# A nanobody against a bacterial 2Fe-2S ferredoxin-type domain protein

Target: MAVLHVTDRDGRNHTLEGAEGWRVMEILRDHGVGVEGICGGACDCATCHVIVAPDWAGRLHPAREDELLKLDELPAIEATSRLSCQILWEEALDGLTLTLAEVN

Starting nanobody: QVQLVETGGGLVQPGGSLRLSCTASGFTISNAFMRWVRQAPGKGLEWLSGIDRYEGKITYADSVKGRFTISRDNAKNTLYLQMNSLQPDDTAVYFCAAMTMVTVGDGGGSLLEVYWGQGTQVTVSS

Predicted complex (target, then binder):
Amino acid sequence: MAVLHVTDRDGRNHTLEGAEGWRVMEILRDHGVGVEGICGGACDCATCHVIVAPDWAGRLHPAREDELLKLDELPAIEATSRLSCQILWEEALDGLTLTLAEVN
Amino acid sequence: QVQLVETGGGLVQPGGSLRLSCTASGFTISNAFMRWVRQAPGKGLEWLSGIDRYEGKITYADSVKGRFTISRDNAKNTLYLQMNSLQPDDTAVYFCAAMTMVTVGDGGGSLLEVYWGQGTQVTVSS
């Protein structure tokens, strides 16, 4: 059973079961962890902004141009910033570790 | 070494105009996402406008759309912000910033590199 590790905006740690083919945003939303329900996965919502642990950043598929365009609109992006709606869960990501970014 | 230097800030009366410039060294601005961000006194950062890499697709925040115009001159490696119809609540430090992507690891993952200028003060006051 593959799991996702999340630190929420209050600093609380969560261990969430992933479902193959789900977006990470959907996993977070299904468990009630910090994602507003208005993001449909189209790279149009800042609430999907997550900070991926450095050990994991190189193991994800590169962000596509649409994701980069949306990330660029965020005022305080970080080196390992991603949009959780653009990360598809797979069992190889067992142990993926991320922190929810502050909402601006 | 990467460097971004803003110029063109100053004091202007309400309704006035200013043009900010941001000259880059150490990288080619057409290879980066270039943007303008401001910080009003006691406030957080506010993204204003960006121009993407290569083809130069432009976006604006609703708060400045129609009043501000971003542009770049690739030959001079310089980014511009033309600000018209300035009002007192546009008073802020204005920053030029760049975002690039660096591929890491054998898996093809990516990191963002974000570079900031020192900022230039814009004050809109009677």

The site covers the target's helical residues E65, L68, L69 and D72, flanked by the stretches A57 to A63 and L74 to R82. Numbering runs sequentially along each chain and follows no antibody scheme. All structures and outcomes here are computed, not measured.

## The central helix and its flanks

Trial 1 makes R35Y in CDR1, where arginine hydrogen-bonds to the backbone of target D72 and L74 and rests against I77. The variant ranks far lower than the start. It has no reliable pose, probably because tyrosine cannot reproduce arginine's spread of hydrogen-bond donors.

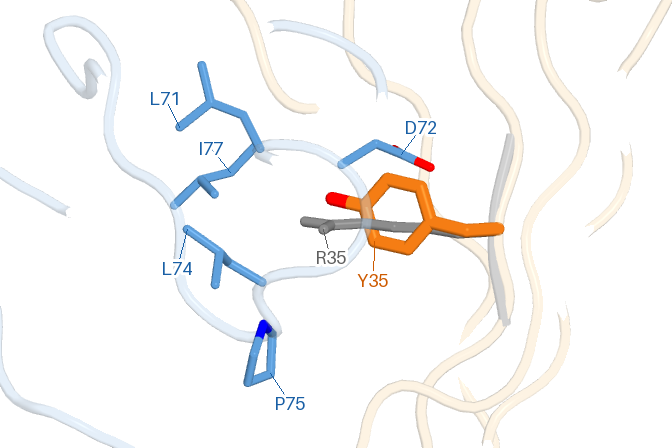
R35Y overlaid on the earlier pose, with the old side chain gray, the new orange, and target D72, L74 and I77 blue. Each close-up shows one of several predicted models, with close polar atoms joined by dashes; only those that persist from model to model count as bonds in the text.

Trial 2 tests L112Y in CDR3. The leucine contacts target A79, and their backbones share a hydrogen bond. Predicted binding is weaker. Tyrosine keeps both interactions and reaches target L68, L71 and S81, but binder R35 loses I77 and binder M99 loses L68, suggesting that the ring crowds its neighbours.

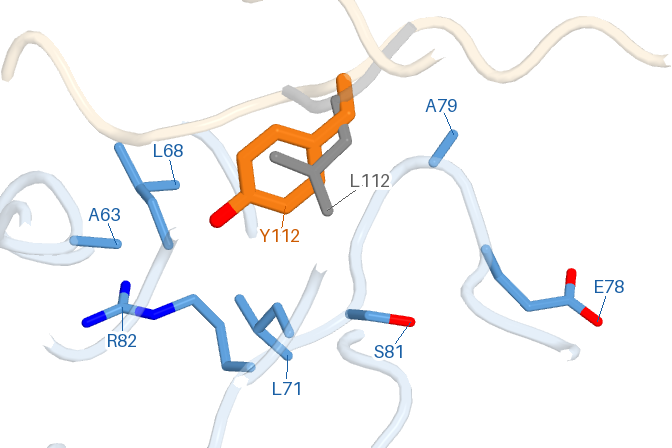
L112Y with target L68, L71, A79 and S81.

Trial 3, R53A+G109F, replaces a CDR2 arginine salt-bridged to target E65 and a CDR3 glycine bonded to the backbone of target G58. The pair scores below the start. Both interactions vanish, though phenylalanine lies against G58; either loss could be responsible.

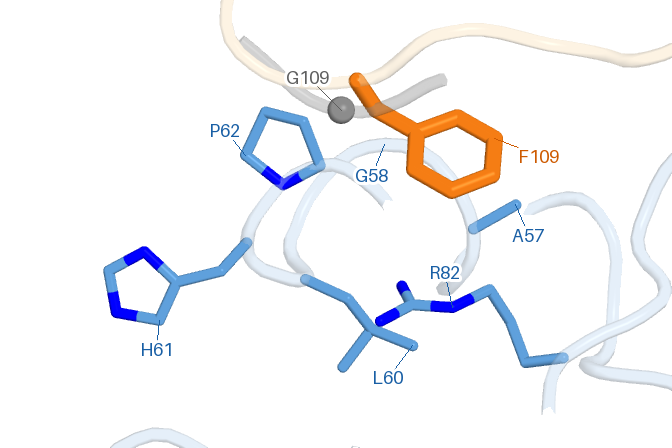
G109F beside target G58, L60 and H61.

Trial 4 makes F33I in CDR1, whose ring covers target L68, L69 and D72. The mutation is expected to hurt badly. No dependable pose emerges, so a smaller, branched side chain may fit this helix face poorly.

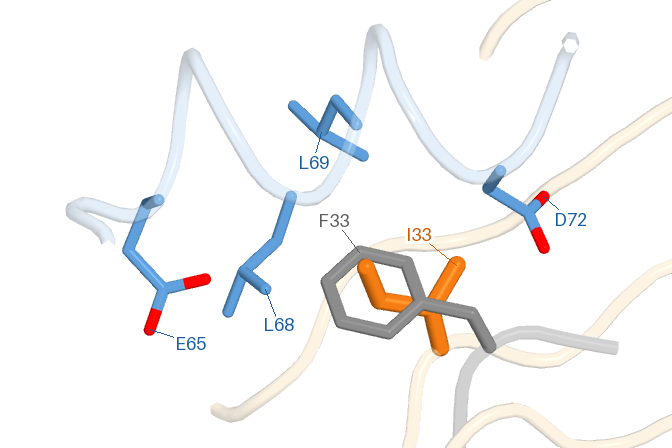
F33I facing target L68, L69 and D72.

Trial 5, M99K+L112T, changes the CDR3 methionine touching target L68, D72 and I77 and the leucine at target A79. The result is far inferior by the score. Its placement is uncertain; burying lysine's charge may be costly, but threonine could also contribute.

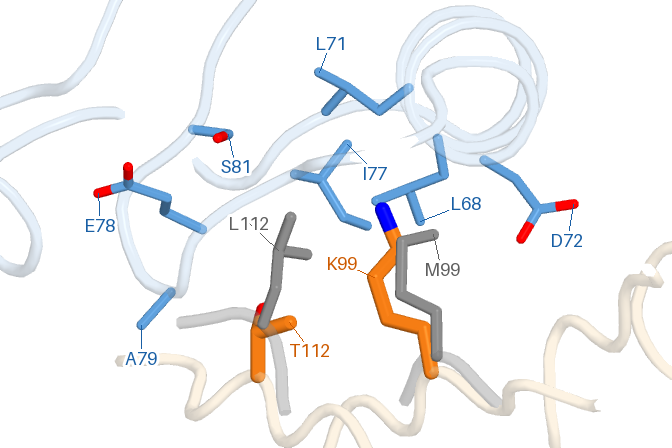
M99K+L112T overlaid on the earlier pose, near target L68, D72, I77 and A79.

## CDR3 and the stretch around target G58

Trial 6 tests D52S+G108Y. The CDR2 aspartate touches target L69 near the like-charged E65, while the glycine grazes target G58, L60 and P62. This design ranks higher and replaces the start as the running best. Serine only brushes L69, and tyrosine lies against target H61. Relief of charge repulsion, new ring packing or both may explain the gain.

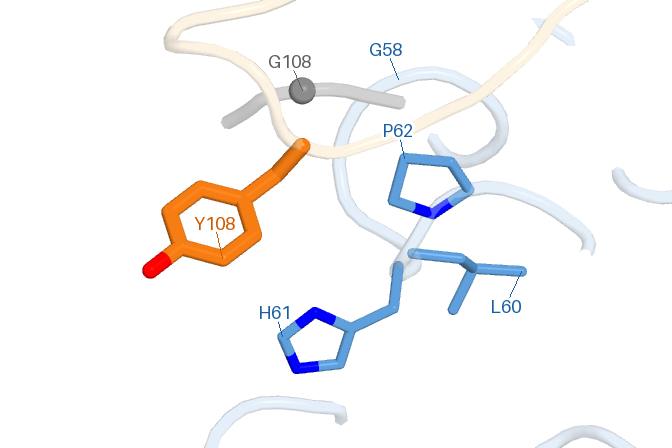
G108Y beside target G58, H61 and P62.

Trial 7 makes G107R at a glycine that skims target P62. Predicted binding is stronger, and the mutation joins the running best. Arginine forms a main-chain hydrogen bond with target G58, contacts R59 and H61, hydrogen-bonds to H61 and forms a salt bridge with E90. Binder L111 gains target A79, while binder S110 leaves P62. The long, positive side chain plausibly anchors the loop.

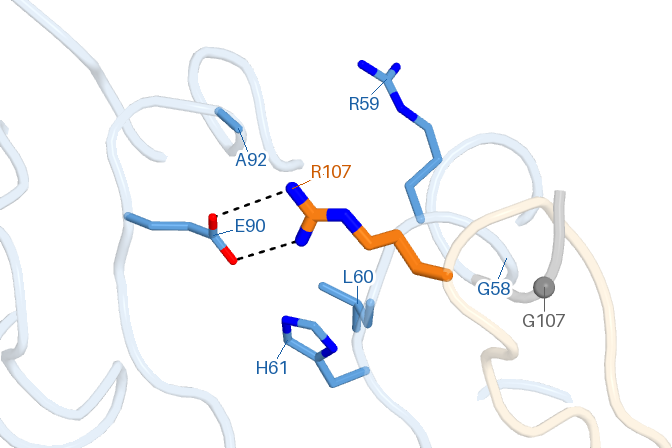
G107R with target G58, R59, H61 and E90, the old binder overlaid on the new pose.

Trial 8 combines R35Y+Y108L. Here the arginine bonds to the backbone of target D72 and L74 and pairs with D72's charge, while the tyrosine only grazes target G58 and L60 to P62. The variant scores far below the running best. Its pose is unresolved, and trial 1 suggests that R35Y alone could account for this.

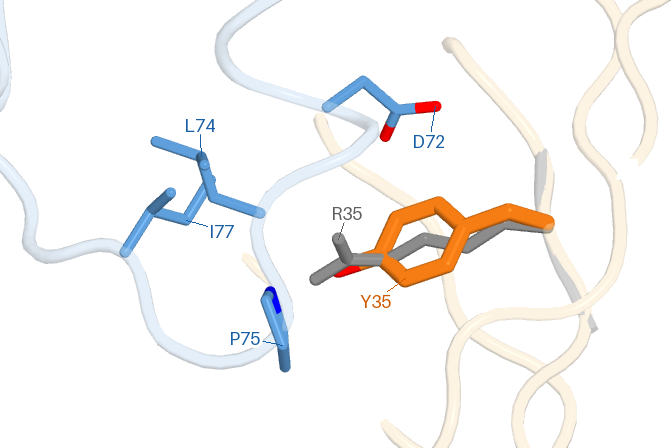
R35Y overlaid on the earlier pose, beside target D72, L74 and I77.

Trial 9, R107L+S110M, replaces the arginine engaging target G58, R59, H61 and E90 and a serine hydrogen-bonded to target A63's backbone. It ranks lower. Leucine finds no lasting contact, methionine touches A63 without the bond, and binder G109 loses its backbone bond to target L60. This edge seems to favor polar side chains, though the mutations' effects cannot be separated.

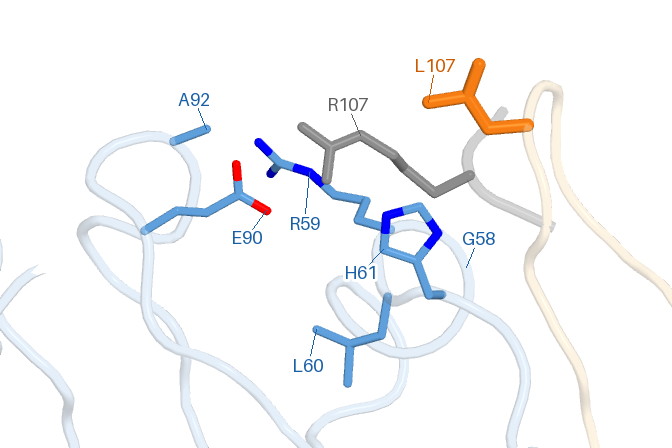
R107L with target G58, R59, H61 and E90.

## The rim of the interface

Trial 10 tests R53N+V104H. The arginine lies against target E65 in a salt bridge, and the CDR3 valine touches target G58. Predicted binding is much weaker. Neither replacement holds a contact, although binder Y54 meets E65. Binder R35 loses its D72 salt bridge and R107 releases target G58 and R59, suggesting disruption across the site.

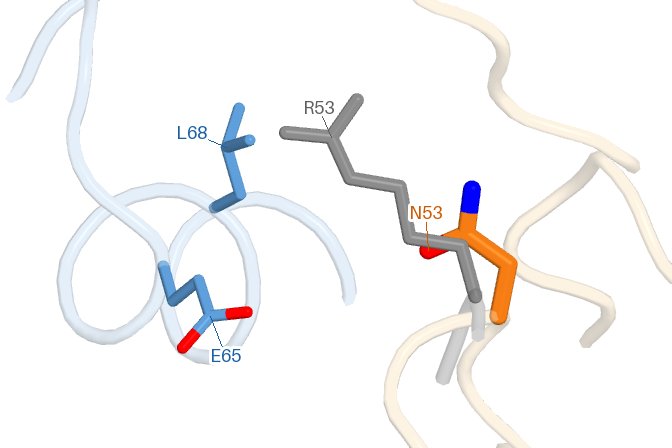
R53N beside target E65 and L68.

Trial 11 makes V104D alone, changing the same valine at target G58. The design is inferior by the score. Aspartate has no stable partner, and binder R107 loses its bonds to target G58 and H61 and its packing against R59. Valine may help seat this loop.

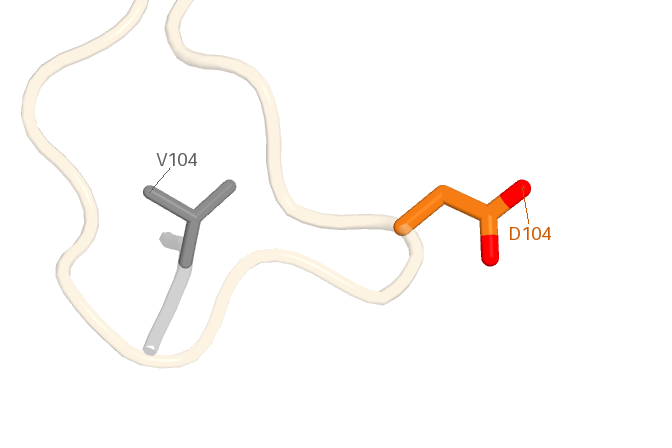
V104D with the old binder overlaid on the new pose and no target residue near enough to draw.

Trial 12 introduces V114F at a CDR3 valine resting on target I77. It scores about level with the running best and is not kept. Phenylalanine adds target E78, while binder K57 gains L69 and L112 gains I77. These gains may be offset as binder R35, M99 and R107 lose interactions with target L74, I77 and H61, respectively.

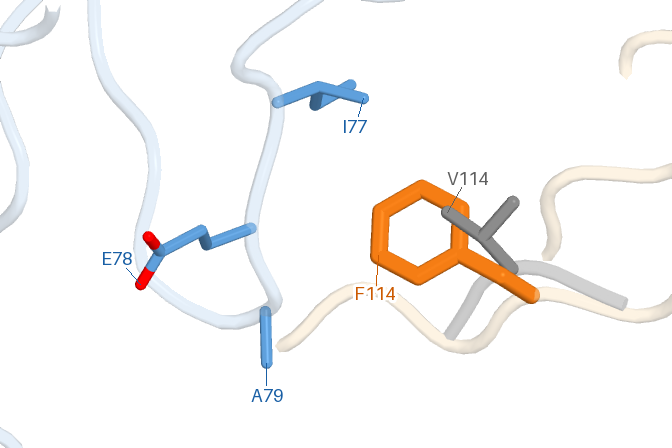
V114F with target I77, E78 and A79.

## The CDR3 tip and base

Trial 13 makes G105T at a glycine in faint contact with target G58. The mutation is expected to hurt. Threonine makes no lasting contact, and binder R107 lets go of target G58 and H61. The turn may need glycine's backbone freedom.

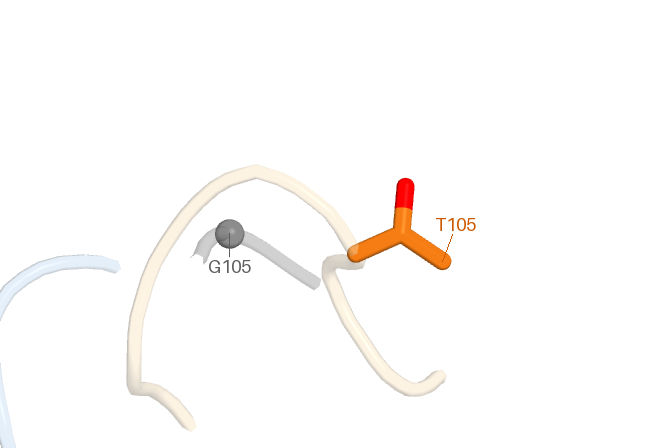
G105T with the old binder overlaid on the new pose and no target residue within drawing range.

Trial 14, G105P+R107G+Y108W, changes that glycine, the arginine reaching target G58, R59, H61 and E90, and the tyrosine skimming the surface around H61. The combination ranks lower. Tryptophan settles against H61, but proline and glycine hold no contacts, and binder L111 loses target A79. The larger ring apparently cannot compensate for the missing arginine, the stiffer turn or both.

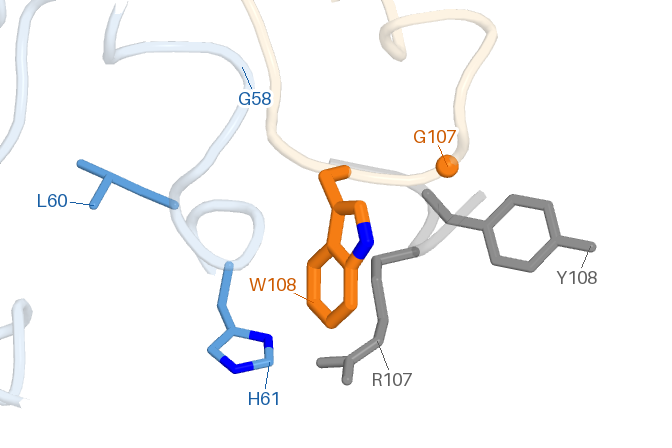
R107G+Y108W near target G58, L60 and H61, the old binder overlaid on the new pose.

Trial 15 tests D106E+R107K+L111V. The aspartate grazes target G58, the arginine engages G58, R59, H61 and E90, and the leucine touches target A79. The variant scores above the running best and succeeds it. Glutamate and valine keep their predecessors' contacts. Lysine retains the G58 backbone bond and lies along target R59 and L60, without H61 or E90. Binder V104 and S110 gain packing on target A57 and A63, respectively. The loop may sit more snugly, but no single mutation can take the credit.

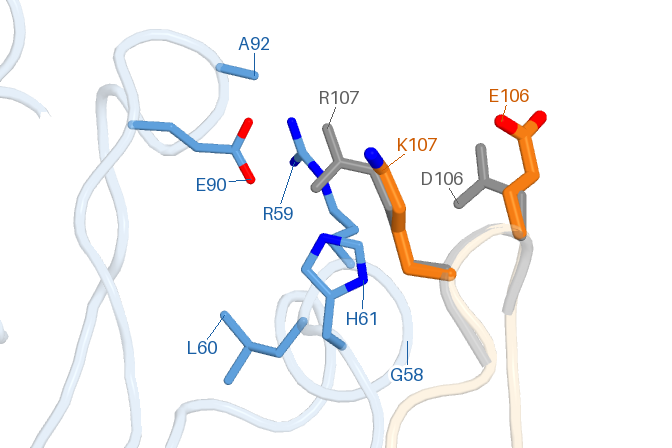
D106E+R107K with target G58, R59, L60 and H61.

Trial 16, M99K+V104H+S110F, replaces the methionine on target L68, D72 and I77, the valine on A57 and the serine bonded to A63. Predicted binding is far weaker. No trustworthy pose results, so contacts cannot explain the drop. Buried charge is again a candidate, as is added bulk in the loop.

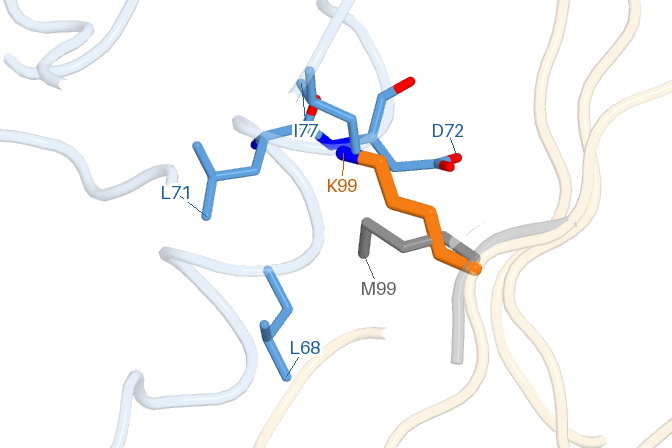
M99K overlaid on the earlier pose, near target L68, D72 and I77.

## The whole interface

The overall best comes from trial 15 and carries D52S+D106E+G107K+G108Y+L111V. It ranks far higher than the start, with a confidently predicted interface.

Final nanobody: QVQLVETGGGLVQPGGSLRLSCTASGFTISNAFMRWVRQAPGKGLEWLSGISRYEGKITYADSVKGRFTISRDNAKNTLYLQMNSLQPDDTAVYFCAAMTMVTVGEKYGSVLEVYWGQGTQVTVSS

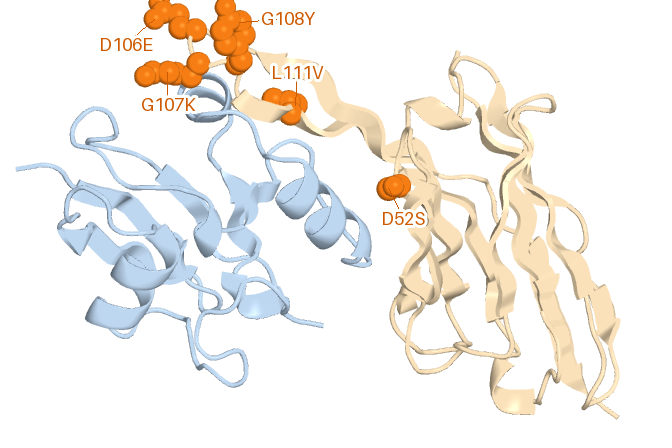
The final complex, with the target pale blue, the binder pale orange and side chains that differ from the start as orange spheres.

At the centre, the predictions favor an aromatic binder F33 over target L68 and L69, and binder R35 donating hydrogen bonds to the backbone of target D72 and L74. Evidence from combined mutations also supports a nonpolar binder M99, a positive R53 facing target E65, and a neutral residue at binder position 52.

Along target A57 to A63, they favor a CDR3 with nonpolar V104, flexible G105, a long positive side chain at 107 and, less certainly, aromatic Y108 and small, polar S110. The backbone bond to target G58 persists with either arginine or lysine at 107, whereas the E90 salt bridge appears dispensable. Near target I77 and A79, modest aliphatic residues at binder positions 111, 112 and 114 suffice.

The changes to avoid, by these predictions, are tyrosine at binder 35 or 112, isoleucine at 33, lysine at 99, and substitutions that loosen CDR3 from target G58. Extra contacts from a larger ring are not expected to help when they displace existing ones.